Q: What is the starting design, and how does it sit? The target is the bacterial sulfur carrier protein ThiS: MKITVNGKSLEISANTTVQQLVEQLDLGHERIAVEHNRHILDPGDFATATIEEGDTLEIVRFVGGG

The binder is a nanobody, numbered sequentially along its chain: QLQLVESGGGLVQAGGSLRLSCTASGRNFFMGWFRQGPGKEREFVALINADGRGAYYADSVKGRFTISRDNAKNTLYLQMNSLKSEDTAVYYCAAFDRGDSLGDTEEYWGKGTRVTVSS

The predicted pose of the binder on its target:
């Protein structure tokens, strides 16, 4: 399925969660925030938030937080 | 070149309130507040999305702090209520833009404003 991440088109497998996308982008060890369709997700919800066709995500990585 | 200037820090007694401001130029996807207490690493406080409608808070400040932004004035705010001694820190305004690659973020940081909470 096709989604938009940080304004760029990305093709991912069906039934991908936000947590799985974060890991696919090699961000699983980073401090990040995720906006999924205009809502900032609680990190505890990443594993259950399912991404659908045409979804938009914005991912911010916090280097200064470490 | 993005510049961030914080203001509003000072000395306040426990239980008191302060409002921090940060002026920033340009359009940013996310803005936030971070803080660094004595002998500690910089920690996340609050984050707000581009239009100001979505916000996320560290557990330690939920219900006491409110982040907001006024995009017409290019200003980010942090309303801090019910302050505790553990809130003593230098507070940093941050702005975030997309980087060139997926997962890259352009980070911009202010120089900080000091908040001291006395008991």
């Amino acid at each position: 399925m096709k989604i938009t991440v940080n304004g760029k088109s990305l093709e991912i497998s069906a039934n991908t969660t936000v947590q799985q996308l974060v890991e696919q982008l090699d961000l699983g060890h980073e401090r990040i925030a995720v906006e999924h369709n205009r809502h900032i997700l609680d990190p505890g919800d990443f594993a259950t938030a399912t991404i659908e066709e045409g979804d938009t995500l914005e991912i911010v990585r916090f280097v200064g937080g470490g | 070149q993005l510049q961030l200037v914080e203001s509003g820090g000072g000395l306040v007694q426990a239980g008191g309130s302060l409002r921090l401001s940060c002026t920033a130029s340009g359009r940013n996807f996310f803005m936030g507040w971070f803080r660094q207490g004595p002998g500690k690493e910089r920690e996340f406080v609050a984050l707000i999305n581009a239009d100001g409608r979505g916000a996320y808070y560290a557990d330690s400040v939920k219900g006491r702090f409110t982040i907001s932004r006024d995009n017409a004035k290019n200003t980010l705010y942090l309303q801090m209520n019910s302050l505790k001694s553990e809130d003593t820190a230098v507070y940093y305004c941050a702005a975030f833009d997309r980087g060139d690659s997926l997962g890259d973020t352009e980070e911009y940081w202010g120089k900080g404003t000091r908040v001291t909470v006395s008991s």

A: Every structure and binding outcome here is computed, with no confirmation by measurement. Binder F30, F34, L47 and F96 cover a hydrophobic surface formed by target I40, V60 and F62. Around it, binder N49, D51 and R98 make polar contacts with target E35, R38 and E58 respectively. Binder L102 rests against target V5, K8 and L25, while binder E107 and W109 meet the target's tail.

Q: In round 1, do F29->V and N49->F push affinity up or down?

A: Down, by prediction. Binder F29 only grazes target E58, but N49 hydrogen-bonds to target E35 and the R38 backbone and touches I40. The variant has no reliable pose. Phenylalanine cannot make those bonds, a plausible cause, though neither replacement is isolated. The starting design remains the incumbent, the best so far.

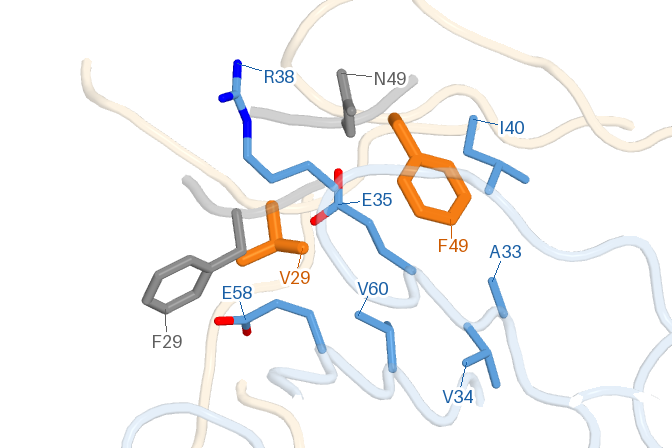
N49->F and F29->V near target E35, R38, I40 and E58, with old side chains gray, new ones orange and target residues blue. In every panel, a dashed line is a polar contact in that particular model; a bond that most other predictions lack is treated as absent in the text.

Q: Does T105->Y damage binding in round 2?

A: It doesn't; predicted binding is stable. Threonine touches target R61 and hydrogen-bonds to its backbone. Tyrosine instead meets target N6, I59 and V60 and bonds to E58, apparently an even trade. Ties leave the incumbent in place.

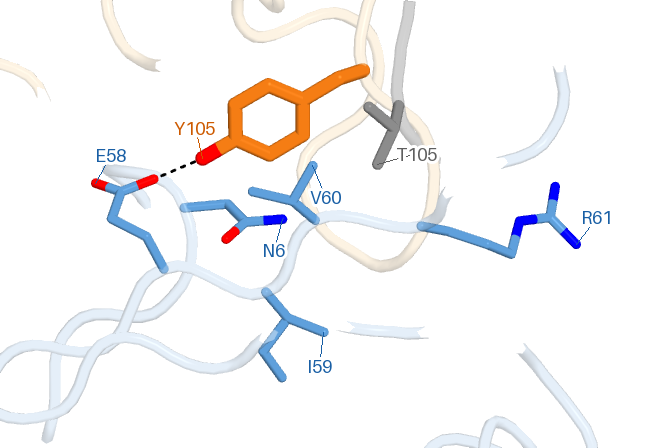
T105->Y with target N6, E58, I59, V60 and R61.

Q: Is D100->Y a gain or a loss in round 3?

A: Seemingly neither; a predicted wash. Both residues hydrogen-bond to target K8 through their own backbone, which may be why the side chain matters little.

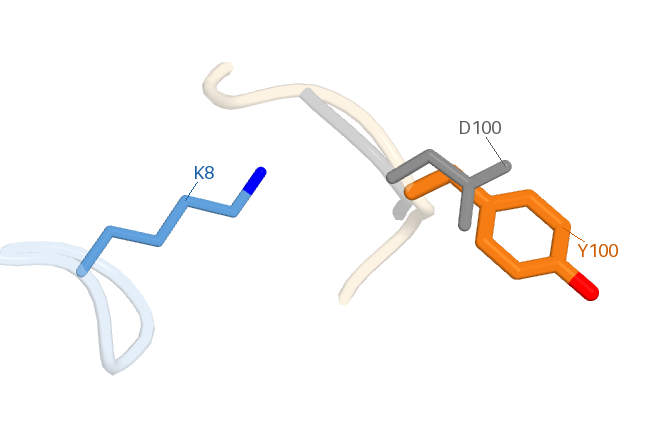
D100->Y beside target K8.

Q: Which way does F96->R move affinity in round 4?

A: Down, in the prediction, so it is dropped. Binder F96 lies against target V60 and F62, and the arginine variant cannot be placed with confidence. A charge probably suits this greasy patch poorly.

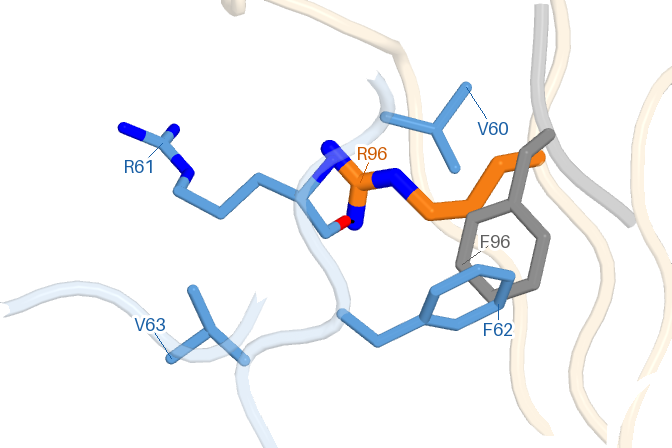
F96->R near target V60, R61, F62 and V63.

Q: For round 5, assess whether F96->Y harms binding.

A: It doesn't; modelled binding holds, and the incumbent stays. Tyrosine keeps the contacts with target V60 and F62, although binder E107 loses its bond to the target V63 backbone. Retaining an aromatic ring seems sufficient.

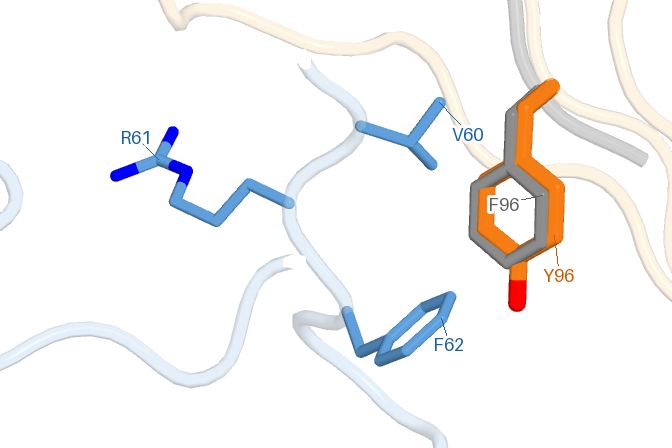
F96->Y with target V60, R61 and F62.

Q: Round 6 pairs D51->N with G54->L. Gain or loss?

A: A predicted loss, so neither is kept. Binder D51 forms a salt bridge with target R38, and G54 brushes target I40. No dependable pose emerges for the variant. Removing the charge, adding bulk, or both could be responsible.

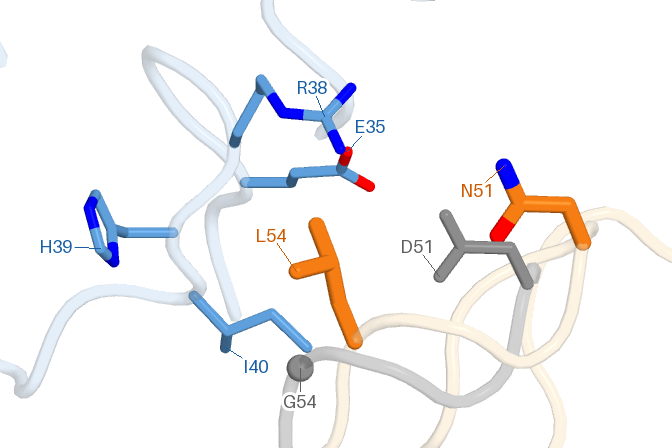
G54->L and D51->N near target R38, H39 and I40.

Q: Do F96->Y and T105->M together raise or lower affinity in round 7?

A: Neither, by prediction, and the incumbent stands. The ring still covers target V60 and F62, while methionine trades threonine's contacts with target R61 for packing against V60. Binder R98 gains target G7, and binder E107 loses target V63. These shifts appear to cancel.

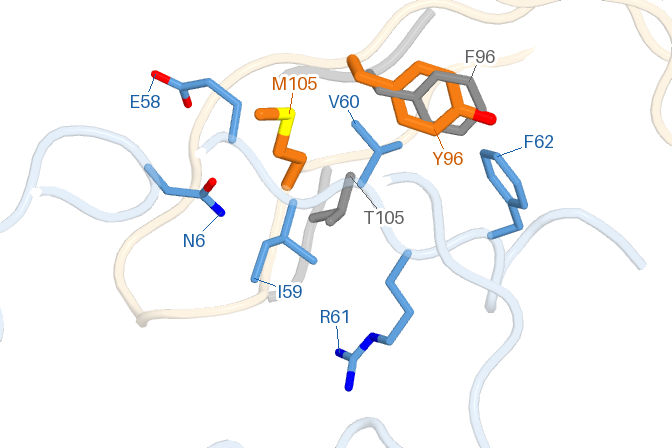
T105->M and F96->Y with target V60, R61 and F62.

Q: Does Y56->K hurt binding in round 8?

A: It doesn't; computed binding is steady, leaving the incumbent unchanged. Tyrosine touches target I40, D42 and P43, whereas lysine reaches only I40. The ring's extra contacts seem dispensable.

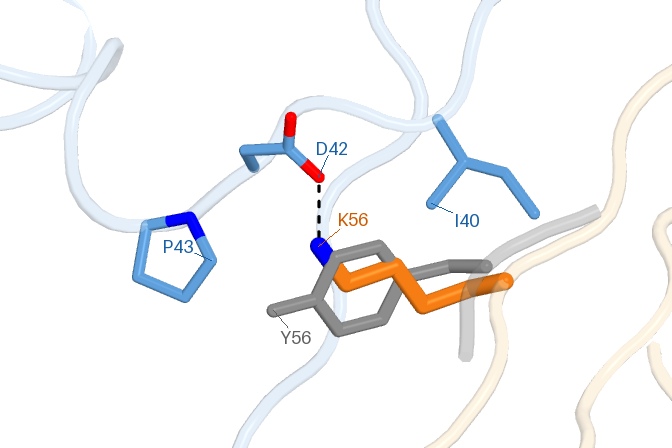
Y56->K beside target I40, D42 and P43.

Q: In round 9, is R98->L a gain or a loss?

A: A wash in the model, so it is not adopted. Arginine touches target N6, bonds to its backbone and forms a salt bridge with E58. Leucine leans on target E58 and V60, so nonpolar packing may offset the lost polar contacts.

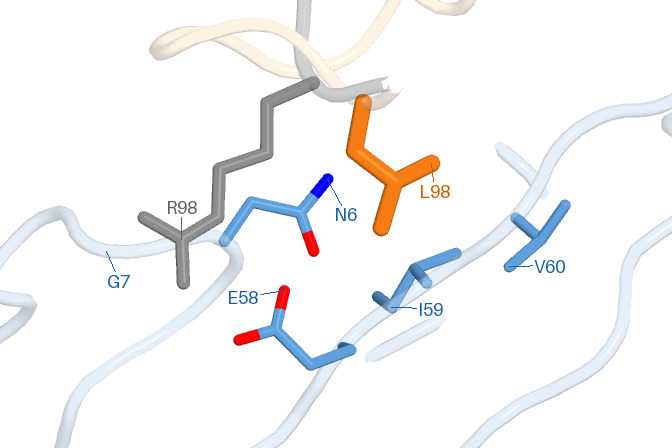
R98->L with target N6, E58 and V60.

Q: Does G54->I send affinity up or down in round 10?

A: Down, as predicted for the whole complex, and it is discarded. Glycine sits at the edge of target I40, and the variant yields no trustworthy pose. Together with round 6, this suggests little room for a bulky hydrophobic side chain.

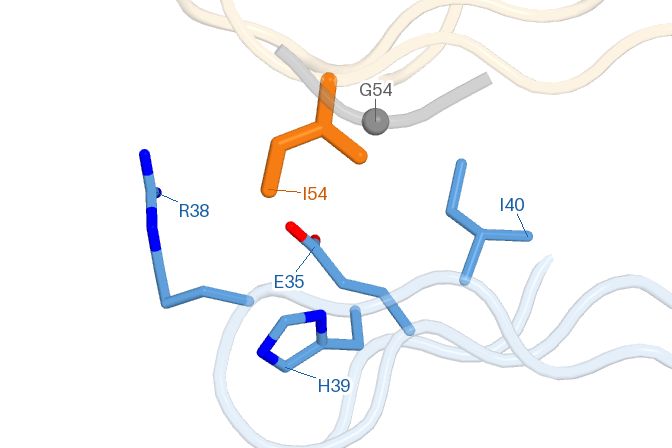
G54->I near target E35, R38, H39 and I40.

Q: Assess whether L102->I damages binding in round 11.

A: It doesn't; predicted binding improves, and this becomes the incumbent. Both isomers contact target V5, K8 and L25, so the contacts alone don't explain the gain. Branching nearer the backbone may fit this surface better.

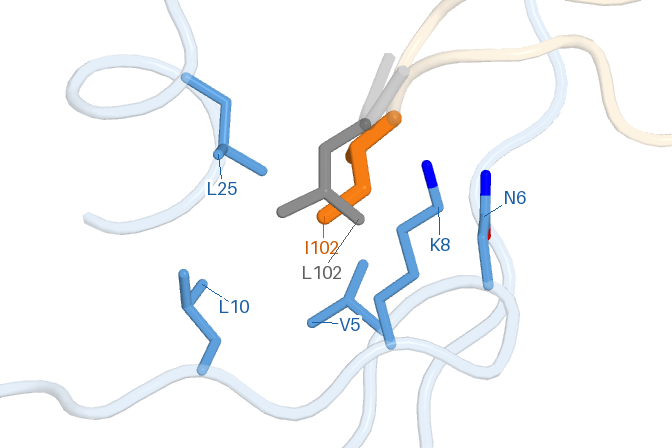
L102->I with target V5, K8, L10 and L25.

Q: Round 12 adds F30->L and D104->N to that design. Gain or loss?

A: A computed loss, and both are dropped. Leucine keeps the ring's contacts with target I40 and V60 but loses E35 and E58. At binder position 104, a salt bridge to target R61 becomes a hydrogen bond. Either reduced coverage or lost charge could matter.

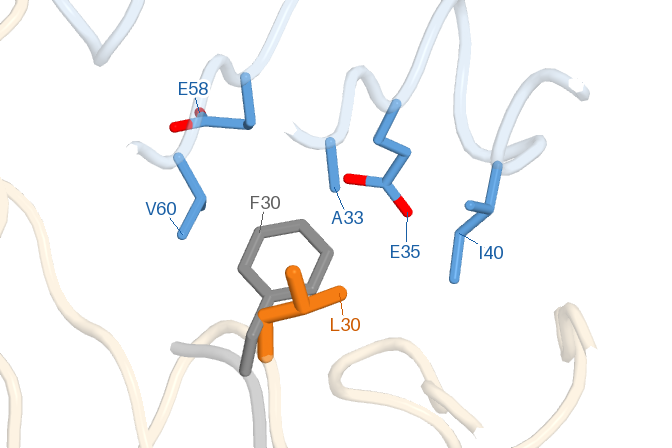
F30->L with target E35, I40, E58 and V60.

Q: Where do F29->H and G99->T take affinity in round 13?

A: Far down, by prediction, so the incumbent stays. Neither position has a steady target contact before or after. Binder T105 stops packing against target R61, which hardly explains so large a fall. Altered loop shape is one possibility.

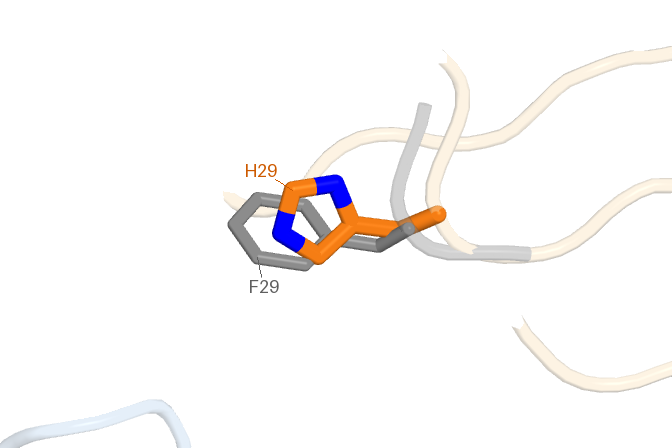
F29->H, with no target residue close enough to draw.

Q: Do R98->P and D104->N impair binding in round 14?

A: They do; modelled binding suffers, and neither is kept. Proline touches target V60 but gives up arginine's contacts with N6 and E58. Asparagine only skims target R61, ending that salt bridge, and binder I102 shifts from target K8 to N6. Since leucine is tolerated at 98, proline's rigidity or the lost charge at 104 seems a likelier cause than arginine's absence.

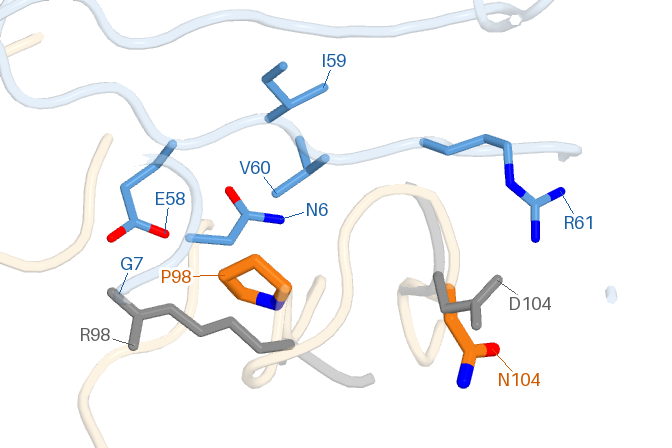
R98->P and D104->N with target N6, E58, V60 and R61.

Q: Are G54->S and G103->T a gain or a loss in round 15?

A: A predicted gain, and both join I102 in the incumbent. Where glycine grazes target I40, serine bonds to that residue's backbone and touches H39. Threonine trades glycine's backbone bond with target R61 for packing against L25 and L27. Binder I102 leaves target L25, reaches L10 and makes a backbone bond to N6. A small hydroxyl and added hydrophobic coverage could each help, but their shares cannot be separated.

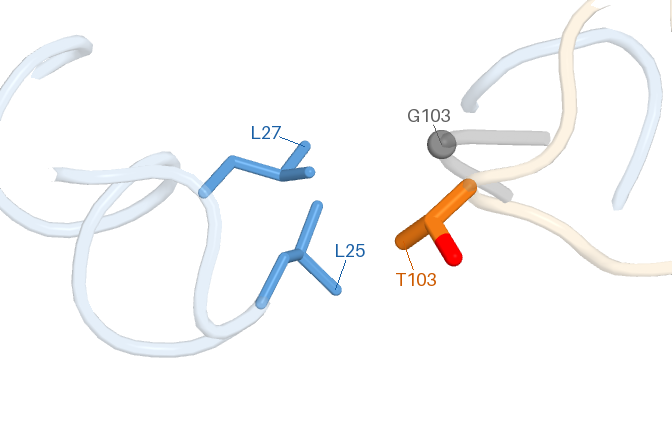
G103->T beside target L25 and L27.

Q: In round 16, do I102->F and T103->I push affinity up or down?

A: Neither direction, the prediction suggests, so the incumbent holds. Phenylalanine retains target V5 and K8 but loses L10 and the bond to N6. Isoleucine at 103 keeps target L25 and L27, adding I59 and a backbone bond to R61. One replacement may compensate for the other.

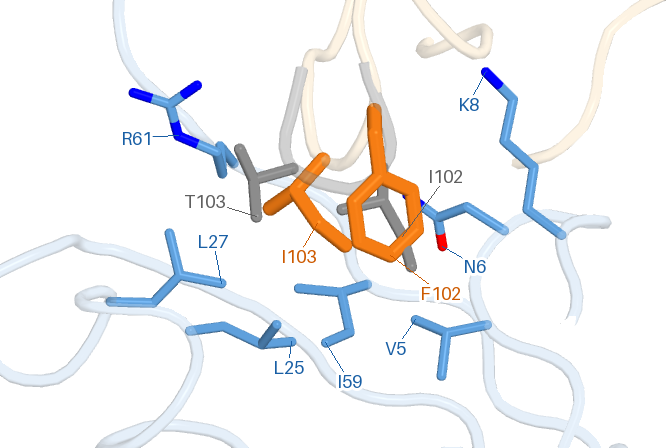
T103->I and I102->F with target V5, K8, L25, L27 and I59.

Q: Does E107->Y damage binding in round 17?

A: It does; predicted binding suffers, and glutamate stays. Glutamate bonds to the backbones of target V63 and G64, while tyrosine touches both but bonds only to V63. Binder F44 gains target F62, but binder F34 and W109 lose target G65, and binder D104 loses its salt bridge to target R61. The ring may unsettle the target's tail.

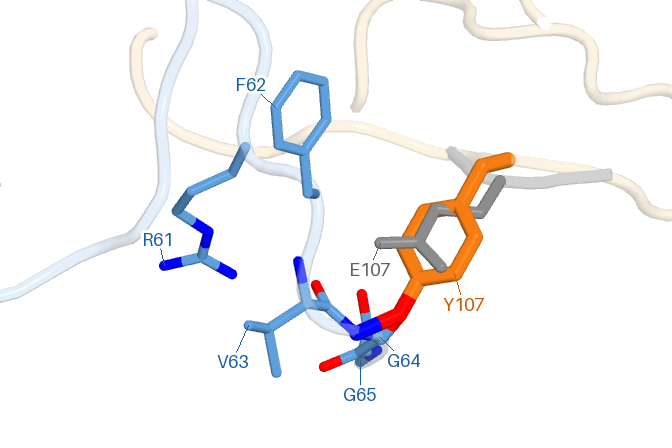
E107->Y along target R61, F62, V63, G64 and G65.

Q: Is R98->P with S101->D a gain or a loss in round 18?

A: A loss in the model, so both are dropped. Proline again swaps contacts with target N6 and E58 for V60. Serine brushes target K8, and aspartate brushes N6. Binder I102 loses target K8 and L10, and binder D104 its salt bridge to target R61. Proline may distort the loop, though it is never tested alone.

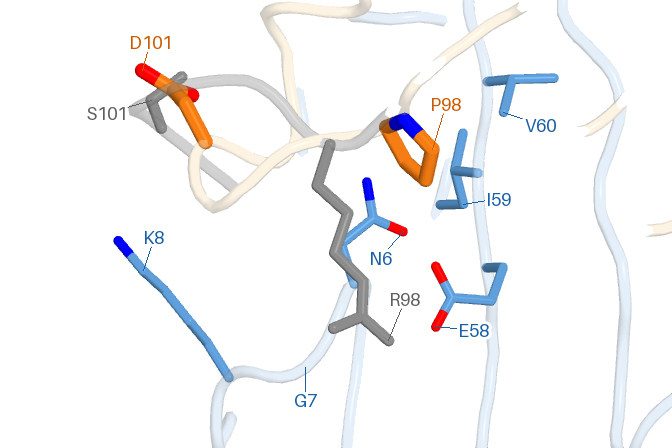
R98->P and S101->D near target N6, K8, E58 and V60.

Q: Which design comes out best overall?

A: The round 15 design, carrying G54->S, L102->I and G103->T: QLQLVESGGGLVQAGGSLRLSCTASGRNFFMGWFRQGPGKEREFVALINADGRSAYYADSVKGRFTISRDNAKNTLYLQMNSLKSEDTAVYYCAAFDRGDSITDTEEYWGKGTRVTVSS

It is predicted to bind far better than the start, with moderate confidence in the modelled interface.

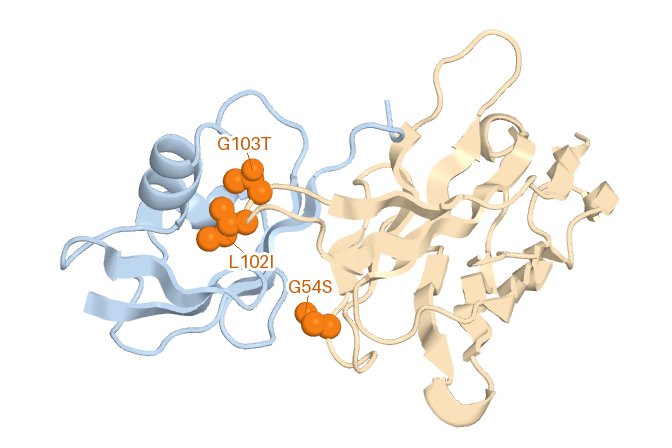
The final complex, with the target pale blue, the binder pale orange and side chains that differ from the start as orange spheres.

Q: What does this target want from a binder?

A: The predictions favor aromatic rings at binder 30 and 96 over target I40, V60 and F62, with phenylalanine or tyrosine serving at 96. They favor isoleucine at binder 102 against target V5, K8 and L10. Serine at binder 54, by the target I40 backbone, and threonine at 103, by target L25 and L27, are favored as a pair.

Around that core, they favor keeping binder E107 on the target's tail, binder N49 and D51 by target E35 and R38, and binder D104 opposite target R61. The evidence for binder F30, N49, D51 and D104 comes only from paired replacements. Binder 56, 100 and 105 tolerate the changes tried, and 98 accepts leucine.

The predictions disfavor arginine at binder 96, bulky hydrophobic residues at 54, tyrosine at 107 and both pairs containing proline at 98. F29->H with G99->T is strongly disfavored, a reminder that positions without steady target contact can still matter.